# Side-chain requirements of a minibinder against a RuvC-like resolvase

The target was a RuvC-like resolvase, a relative of the nucleases that cleave branched DNA. The site examined consisted mainly of helices and loops, with both nonpolar and charged side chains.

Target sequence: MKIDCIIGIDPGASGGIAIWRPNHVLKVVKMPKDLKALKEFLEYYKEVCEPIVFIEKLNVRPDDVSVSGGAANMGKLYRIQKMLQNFEQLKATIEFLEIPFILVNPMKWQSELKLRIKIKGKKEEKAERKNRYKSIAGQLYPDVKPTLWSCDATLIMHFGRYIIQNNQNWVLENLPRQMHNRLF

Starting minibinder, 93 residues: GFSSSELVDFLEKLFNAAKSFKGTIKEQFDLLLKIASEEKKLSESQKYIVLNMILMYMADDFGVDDDEIFEWIKIAAKKVGVDEEKLRRLFFN

Modelled complex:
Amino acid sequence: MKIDCIIGIDPGASGGIAIWRPNHVLKVVKMPKDLKALKEFLEYYKEVCEPIVFIEKLNVRPDDVSVSGGAANMGKLYRIQKMLQNFEQLKATIEFLEIPFILVNPMKWQSELKLRIKIKGKKEEKAERKNRYKSIAGQLYPDVKPTLWSCDATLIMHFGRYIIQNNQNWVLENLPRQMHNRLF
Amino acid sequence: GFSSSELVDFLEKLFNAAKSFKGTIKEQFDLLLKIASEEKKLSESQKYIVLNMILMYMADDFGVDDDEIFEWIKIAAKKVGVDEEKLRRLFFN
């Protein structure tokens, strides 16, 4: 039995889901609005293919915990709590559906795809990096118009394709043993 | 070690210092490591959490390659007193 559906998830507020299947056009969608929609979305792919999901690990960022001026601390803590709850609900939904999934550190998928570049004596601005990633996603998947909101999910999915082909040991090490026979 | 609430408060103070800092990339990294190394309430596991977040912040906001990030991991592990290999696995796995 072989995996024939690779799903990449960028769980951030502006993120999305990329779905790759052999002989299908790459599909990119925004994150479903609620848990029911997410469950129905994933159930469909479980019914029509053998999916594996790659999800970017949630990272609390400086903008999530720090505020110039400091006046909105309670709103910030609430937002962080909601981020954590939404992420746990996403994981629980995938676990309940018994779909194999792997959490991926942002540095892992960026490094494996060789996306980070050295800029001589300079910081690459975040907007410049996002546009470069959008361009790379468009080059890799030219049948789909690249967008800033979908490029990370597309690249996370592409990482999934790459790592399944090039480091199956890493894939197996990141899955429960009972899921191993669903991959290969 | 900190409670979960106390850890969130510490992280907020840490990254407020980072956002308000005016200086070079190296000076900012050194500042964040100093704050982490001087905090006596961090448990060993909390040191890894804090260092992973510092490294993510530095790598996400600056255009650096993997070789430079590997050097940052080495420096951070030595400064704060944690196992370099374990930190590398947490950051790159």

All structures and outcomes described here were computed, by predicting each complex and evaluating its interface, and none was measured. Each mutant was built on and compared with the baseline, meaning the best design up to that point. Edited residues always belonged to the binder.

## 1. Asparagine 16 to isoleucine

Asn16, in helix 1, formed a hydrogen bond to the backbone of target Val67. For isoleucine, the predicted outcome was essentially no change in affinity, and the baseline was retained. Ile16 made no persistent contact, and binder Lys19 left target Ser66, suggesting that neither lost interaction contributed much.

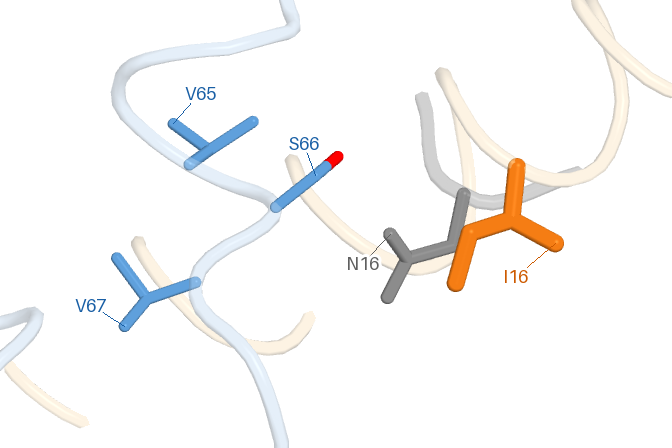
Asparagine 16 to isoleucine, with the old side chain in gray, the new one in orange, and target Val65, Ser66 and Val67 in blue. Throughout, dashed lines are the polar contacts of just the one model drawn; only those that persist from model to model count as bonds in the text.

## 2. Alanine 59 to glutamine

Ala59, in helix 3, rested against target Met107. When glutamine was introduced, predicted binding weakened greatly. The complex could not be modelled reliably, but the longer side chain may have lacked room where a methyl group had fitted.

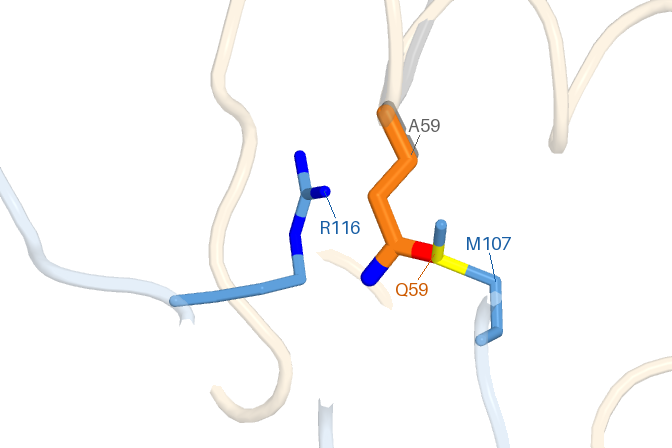
Alanine 59 to glutamine, superimposed on the baseline pose, with target Met107 and Arg116.

## 3. Glutamate 12 to alanine and glutamate 68 to phenylalanine

Glu12, in helix 1, touched target Val65 and formed a salt bridge with target Lys76, while Glu68, in helix 4, only grazed target Lys118. Together, the edits were a loss for predicted binding. No dependable structure emerged, and their effects could not be separated.

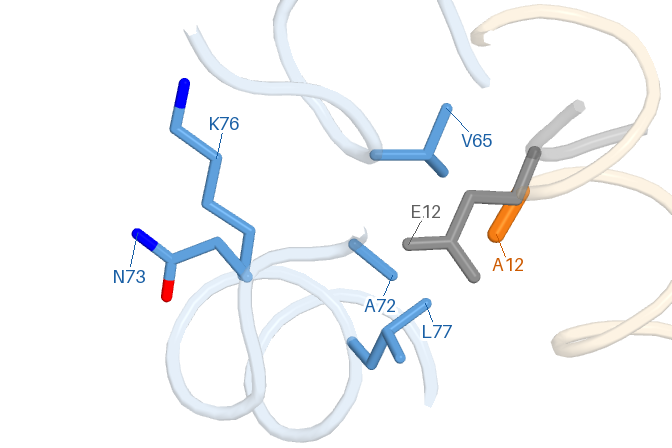
Glutamate 12 to alanine, with target Val65, Asn73 and Lys76.

## 4. Glutamate 12 to methionine and phenylalanine 92 to glutamate

Glu12 contacted target Val65 and Lys76, and Phe92, in helix 5, lay against target Met107. Carrying both edits, the binder was predicted to bind less well than the baseline. Its placement was uncertain. A carboxylate would plausibly suit the target methionine poorly, although either edit could have been responsible.

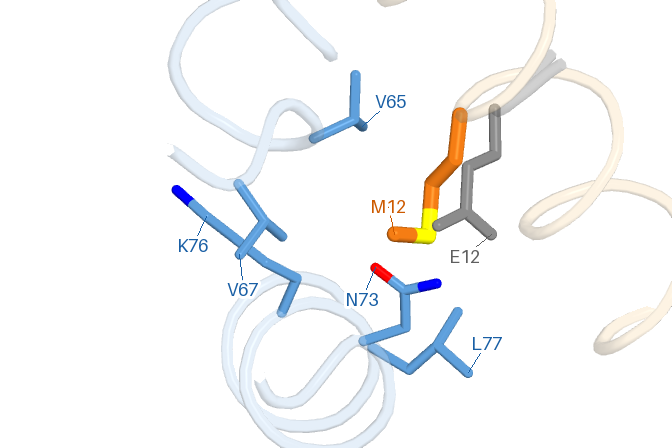
Glutamate 12 to methionine, with target Val65, Asn73 and Lys76.

## 5. Tyrosine 57 to valine

Tyr57, in helix 3, lay against target Pro62. With valine, computed binding was much weaker than in the baseline, and the binding geometry was unresolved. Aromatic rings pair well with proline, and valine may have been too short to reach it, besides being less suited to a helix.

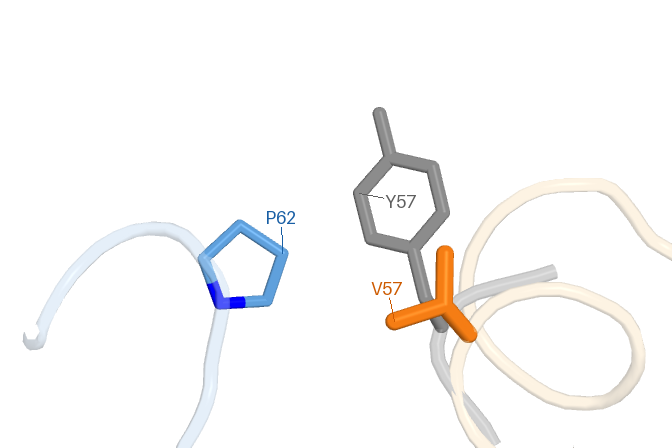
Tyrosine 57 to valine, with target Pro62.

## 6. Glutamate 12 to glutamine

Glu12, the partner of target Val65 and Lys76, was replaced by its neutral amide. The edit largely spared predicted affinity, and the baseline stood. Gln12 lost the salt bridge and only brushed target Val65 and Asn73, implying that the charge was dispensable in this background.

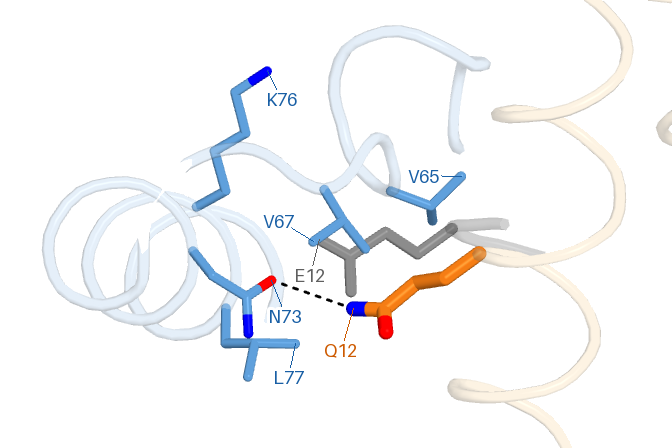
Glutamate 12 to glutamine, with target Val65, Asn73 and Lys76.

## 7. Alanine 59 to glutamate

Ala59 presented its methyl group to target Met107. For glutamate, the predicted outcome was a loss of affinity, with no reliable model of the complex. Crowding could explain both this result and the larger loss with glutamine, with nearby basic target residues perhaps partly compensating for the acid's bulk.

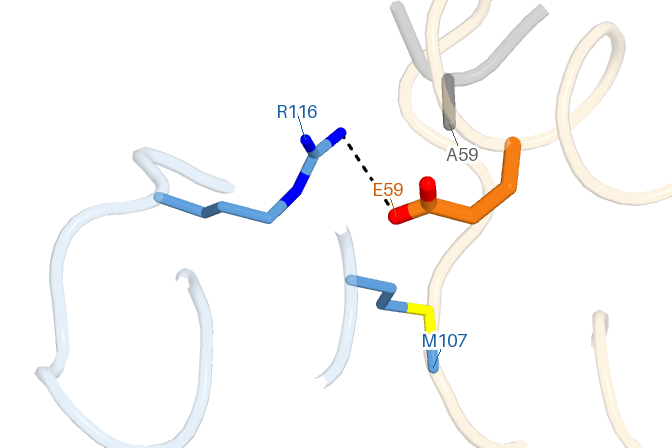
Alanine 59 to glutamate, with target Met107 and Arg116.

## 8. Phenylalanine 91 to isoleucine

Phe91, in helix 5, touched target Met107 and hydrogen-bonded through its backbone to target Asn105. When isoleucine was introduced, predicted binding improved, and this mutant became the baseline.

Ile91 kept only the methionine contact. Elsewhere, binder Asp9 gained a salt bridge to target Lys76, binder Glu12 settled against that lysine, and binder Asn52 hydrogen-bonded to target Asn59. Losses included the salt bridge from binder Asp60 to target Arg61. The smaller hydrophobic side chain may have allowed the whole binder to reseat.

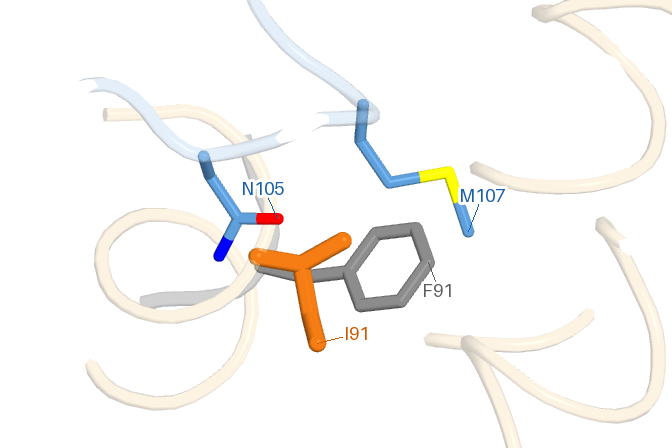
Phenylalanine 91 to isoleucine, with target Asn105 and Met107.

## 9. Methionine 56 to phenylalanine

In the new baseline, Met56 of helix 3 leaned on target Met107. Phenylalanine was a loss for modelled binding. The ring met target Asn59, Arg61 and Pro106 instead, and although binder Asp60 regained target Arg61, binder Asp9 and Glu12 lost their salt bridges to target Lys76. A rigid ring probably shifted the binder where flexible methionine could adapt.

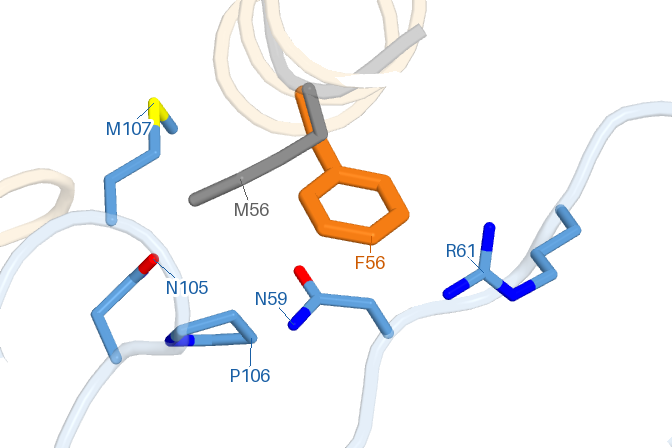
Methionine 56 to phenylalanine, with target Asn59, Arg61, Pro106 and Met107.

## 10. Methionine 53 to phenylalanine

Met53, in helix 3, touched target Val60. Carrying phenylalanine, the binder showed improved predicted binding, and the edit was carried forward. Phe53 retained that contact and extended across target Arg61, Pro62 and Val65, while binder Phe15 reached target Ser66. The broad ring apparently covered this largely nonpolar patch more fully than methionine had.

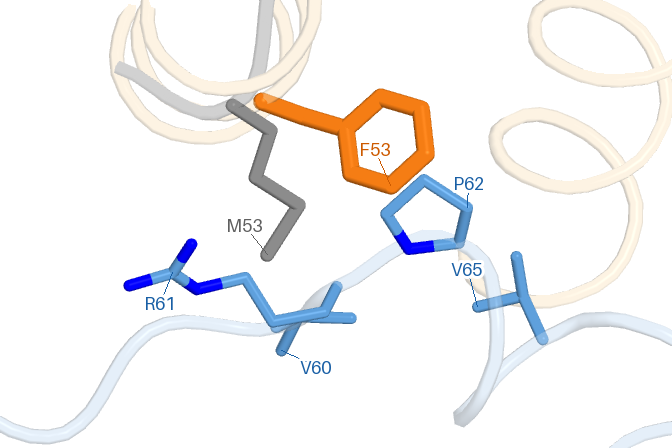
Methionine 53 to phenylalanine, with target Val60, Arg61, Pro62 and Val65.

## 11. Glutamate 12 to glycine and phenylalanine 53 to aspartate

Glu12 engaged target Val65 and Lys76, while Phe53 covered target Val60, Arg61, Pro62 and Val65. With both replaced, computed binding fell far below the baseline. Gly12 scarcely reached target Val65, Asp53 kept only target Val60, and binder Asp9 lost its salt bridge as helix 1 contacts shifted. Charge on a nonpolar patch and glycine within a helix could both have contributed.

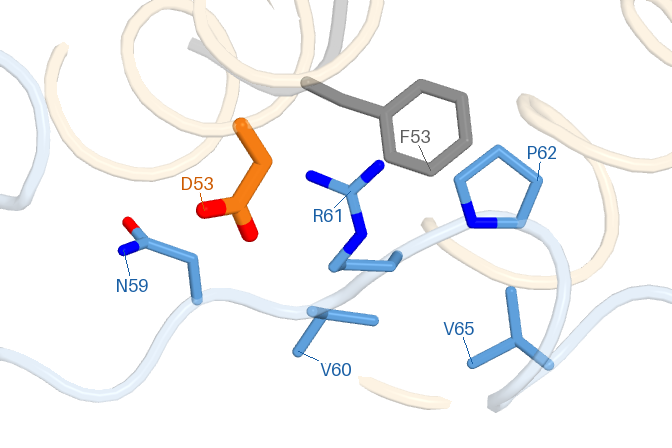
Phenylalanine 53 to aspartate, with target Val60, Arg61, Pro62 and Val65.

## 12. Phenylalanine 15 to alanine and phenylalanine 92 to tyrosine

Phe15, in helix 1, contacted target Pro62 and Ser66, and Phe92 contacted target Met107 and Ser111. The paired edits boosted predicted affinity, and both entered the baseline. Ala15 still touched the proline, whereas Tyr92 preserved the ring's contacts and added a hydrogen bond to target Arg116. The new hydroxyl or the reduced bulk in helix 1 may have helped, but neither was tested alone.

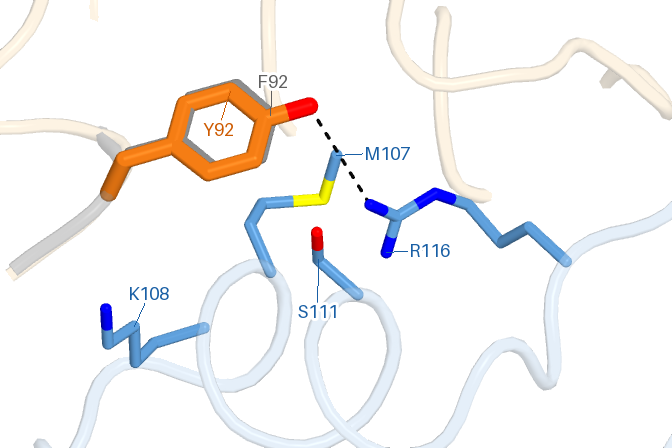
Phenylalanine 92 to tyrosine, with target Met107, Ser111 and Arg116.

## 13. Phenylalanine 53 to glutamine and aspartate 65 to tryptophan

Phe53 spanned the patch around target Pro62, and Asp65, in a binder loop, lay against target Lys118. The predicted outcome of the two edits was a large loss of affinity. No trustworthy arrangement was obtained. Loss of aromatic packing was a plausible cause, though the bulky tryptophan could also have interfered.

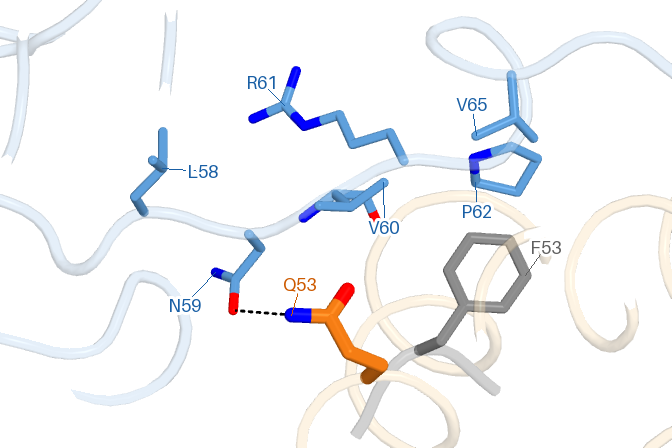
Phenylalanine 53 to glutamine, with target Val60, Arg61, Pro62 and Val65.

## 14. Phenylalanine 53 to serine

Phe53, which covered target Val60, Arg61, Pro62 and Val65, was next edited alone. When serine was introduced, predicted binding weakened. Ser53 hydrogen-bonded to the backbone of target Val60, and binder Lys19 to target Ser66, while binder Met56 lost contact with target Pro106. The new polar bonds seemingly could not replace the ring's nonpolar coverage.

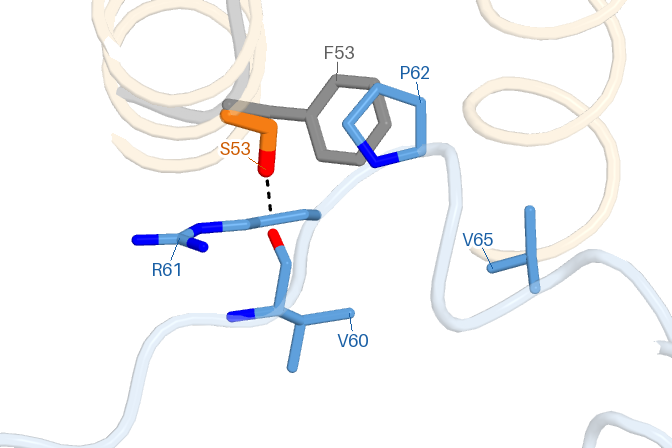
Phenylalanine 53 to serine, with target Val60, Arg61, Pro62 and Val65.

## 15. Serine 5 to glutamate and phenylalanine 62 to glutamate

Ser5, in helix 1, lightly touched target Asn73 and Leu77, and Phe62, in helix 3, rested on target Lys123. The combination was a gain for predicted binding and became the baseline.

Glu5 remained peripheral, but Glu62 formed a salt bridge with target Lys123, and binder Asp61 formed another with target Arg61. Target Arg116 exchanged its contacts with binder Ile69 and Tyr92 for hydrogen bonds to the backbones of binder Ala59 and Val64. Added negative charge probably complemented this basic surface, although neither edit was isolated.

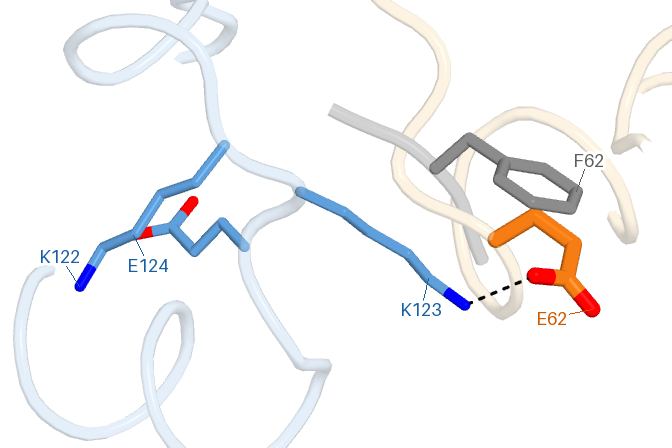
Phenylalanine 62 to glutamate, with target Lys122, Lys123 and Glu124.

## The resulting design and the preferences of the target

Mutant 15 was the best design overall, with predicted binding far better than that of the start. It had acquired Glu5, Ala15, Phe53, Glu62, Ile91 and Tyr92, and its interface was modelled with confidence.

Final sequence: GFSSEELVDFLEKLANAAKSFKGTIKEQFDLLLKIASEEKKLSESQKYIVLNFILMYMADDEGVDDDEIFEWIKIAAKKVGVDEEKLRRLIYN

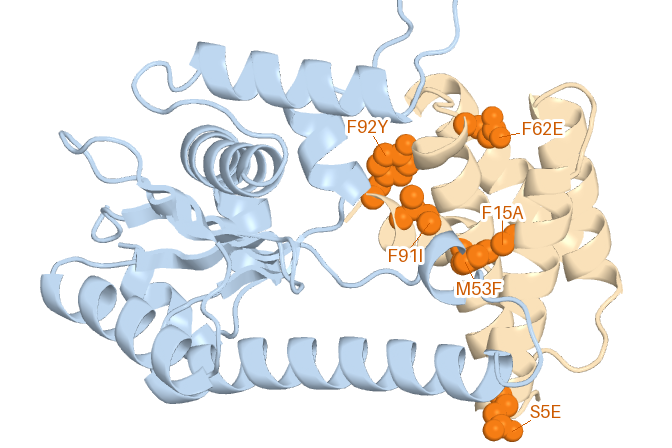
The whole final complex, with the target in pale blue, the binder in pale orange, and side chains differing from the start as orange spheres.

The predictions favored a nonpolar interface centered on binder helix 3. Aromatic rings at positions 53 and 57 suited the region around target Pro62, while flexible methionine at 56 and small alanine at 59 suited target Met107. In helix 5, isoleucine was preferred to phenylalanine at 91, and an aromatic residue at 92 completed the packing around that same target methionine.

Around this center, the favored designs matched basic target residues with acids. Binder Asp60 paired with target Arg61, Lys126 and Arg129, and binder Asp66 with target Arg116, although neither aspartate was varied; binder Glu62 paired with target Lys123. Helix 1 appeared more tolerant, accepting glutamine at 12 or isoleucine at 16 in the starting design.

The predictions argued against polar or charged replacements at binder position 53, a rigid ring at 56, a short branched side chain at 57, and longer side chains at 59.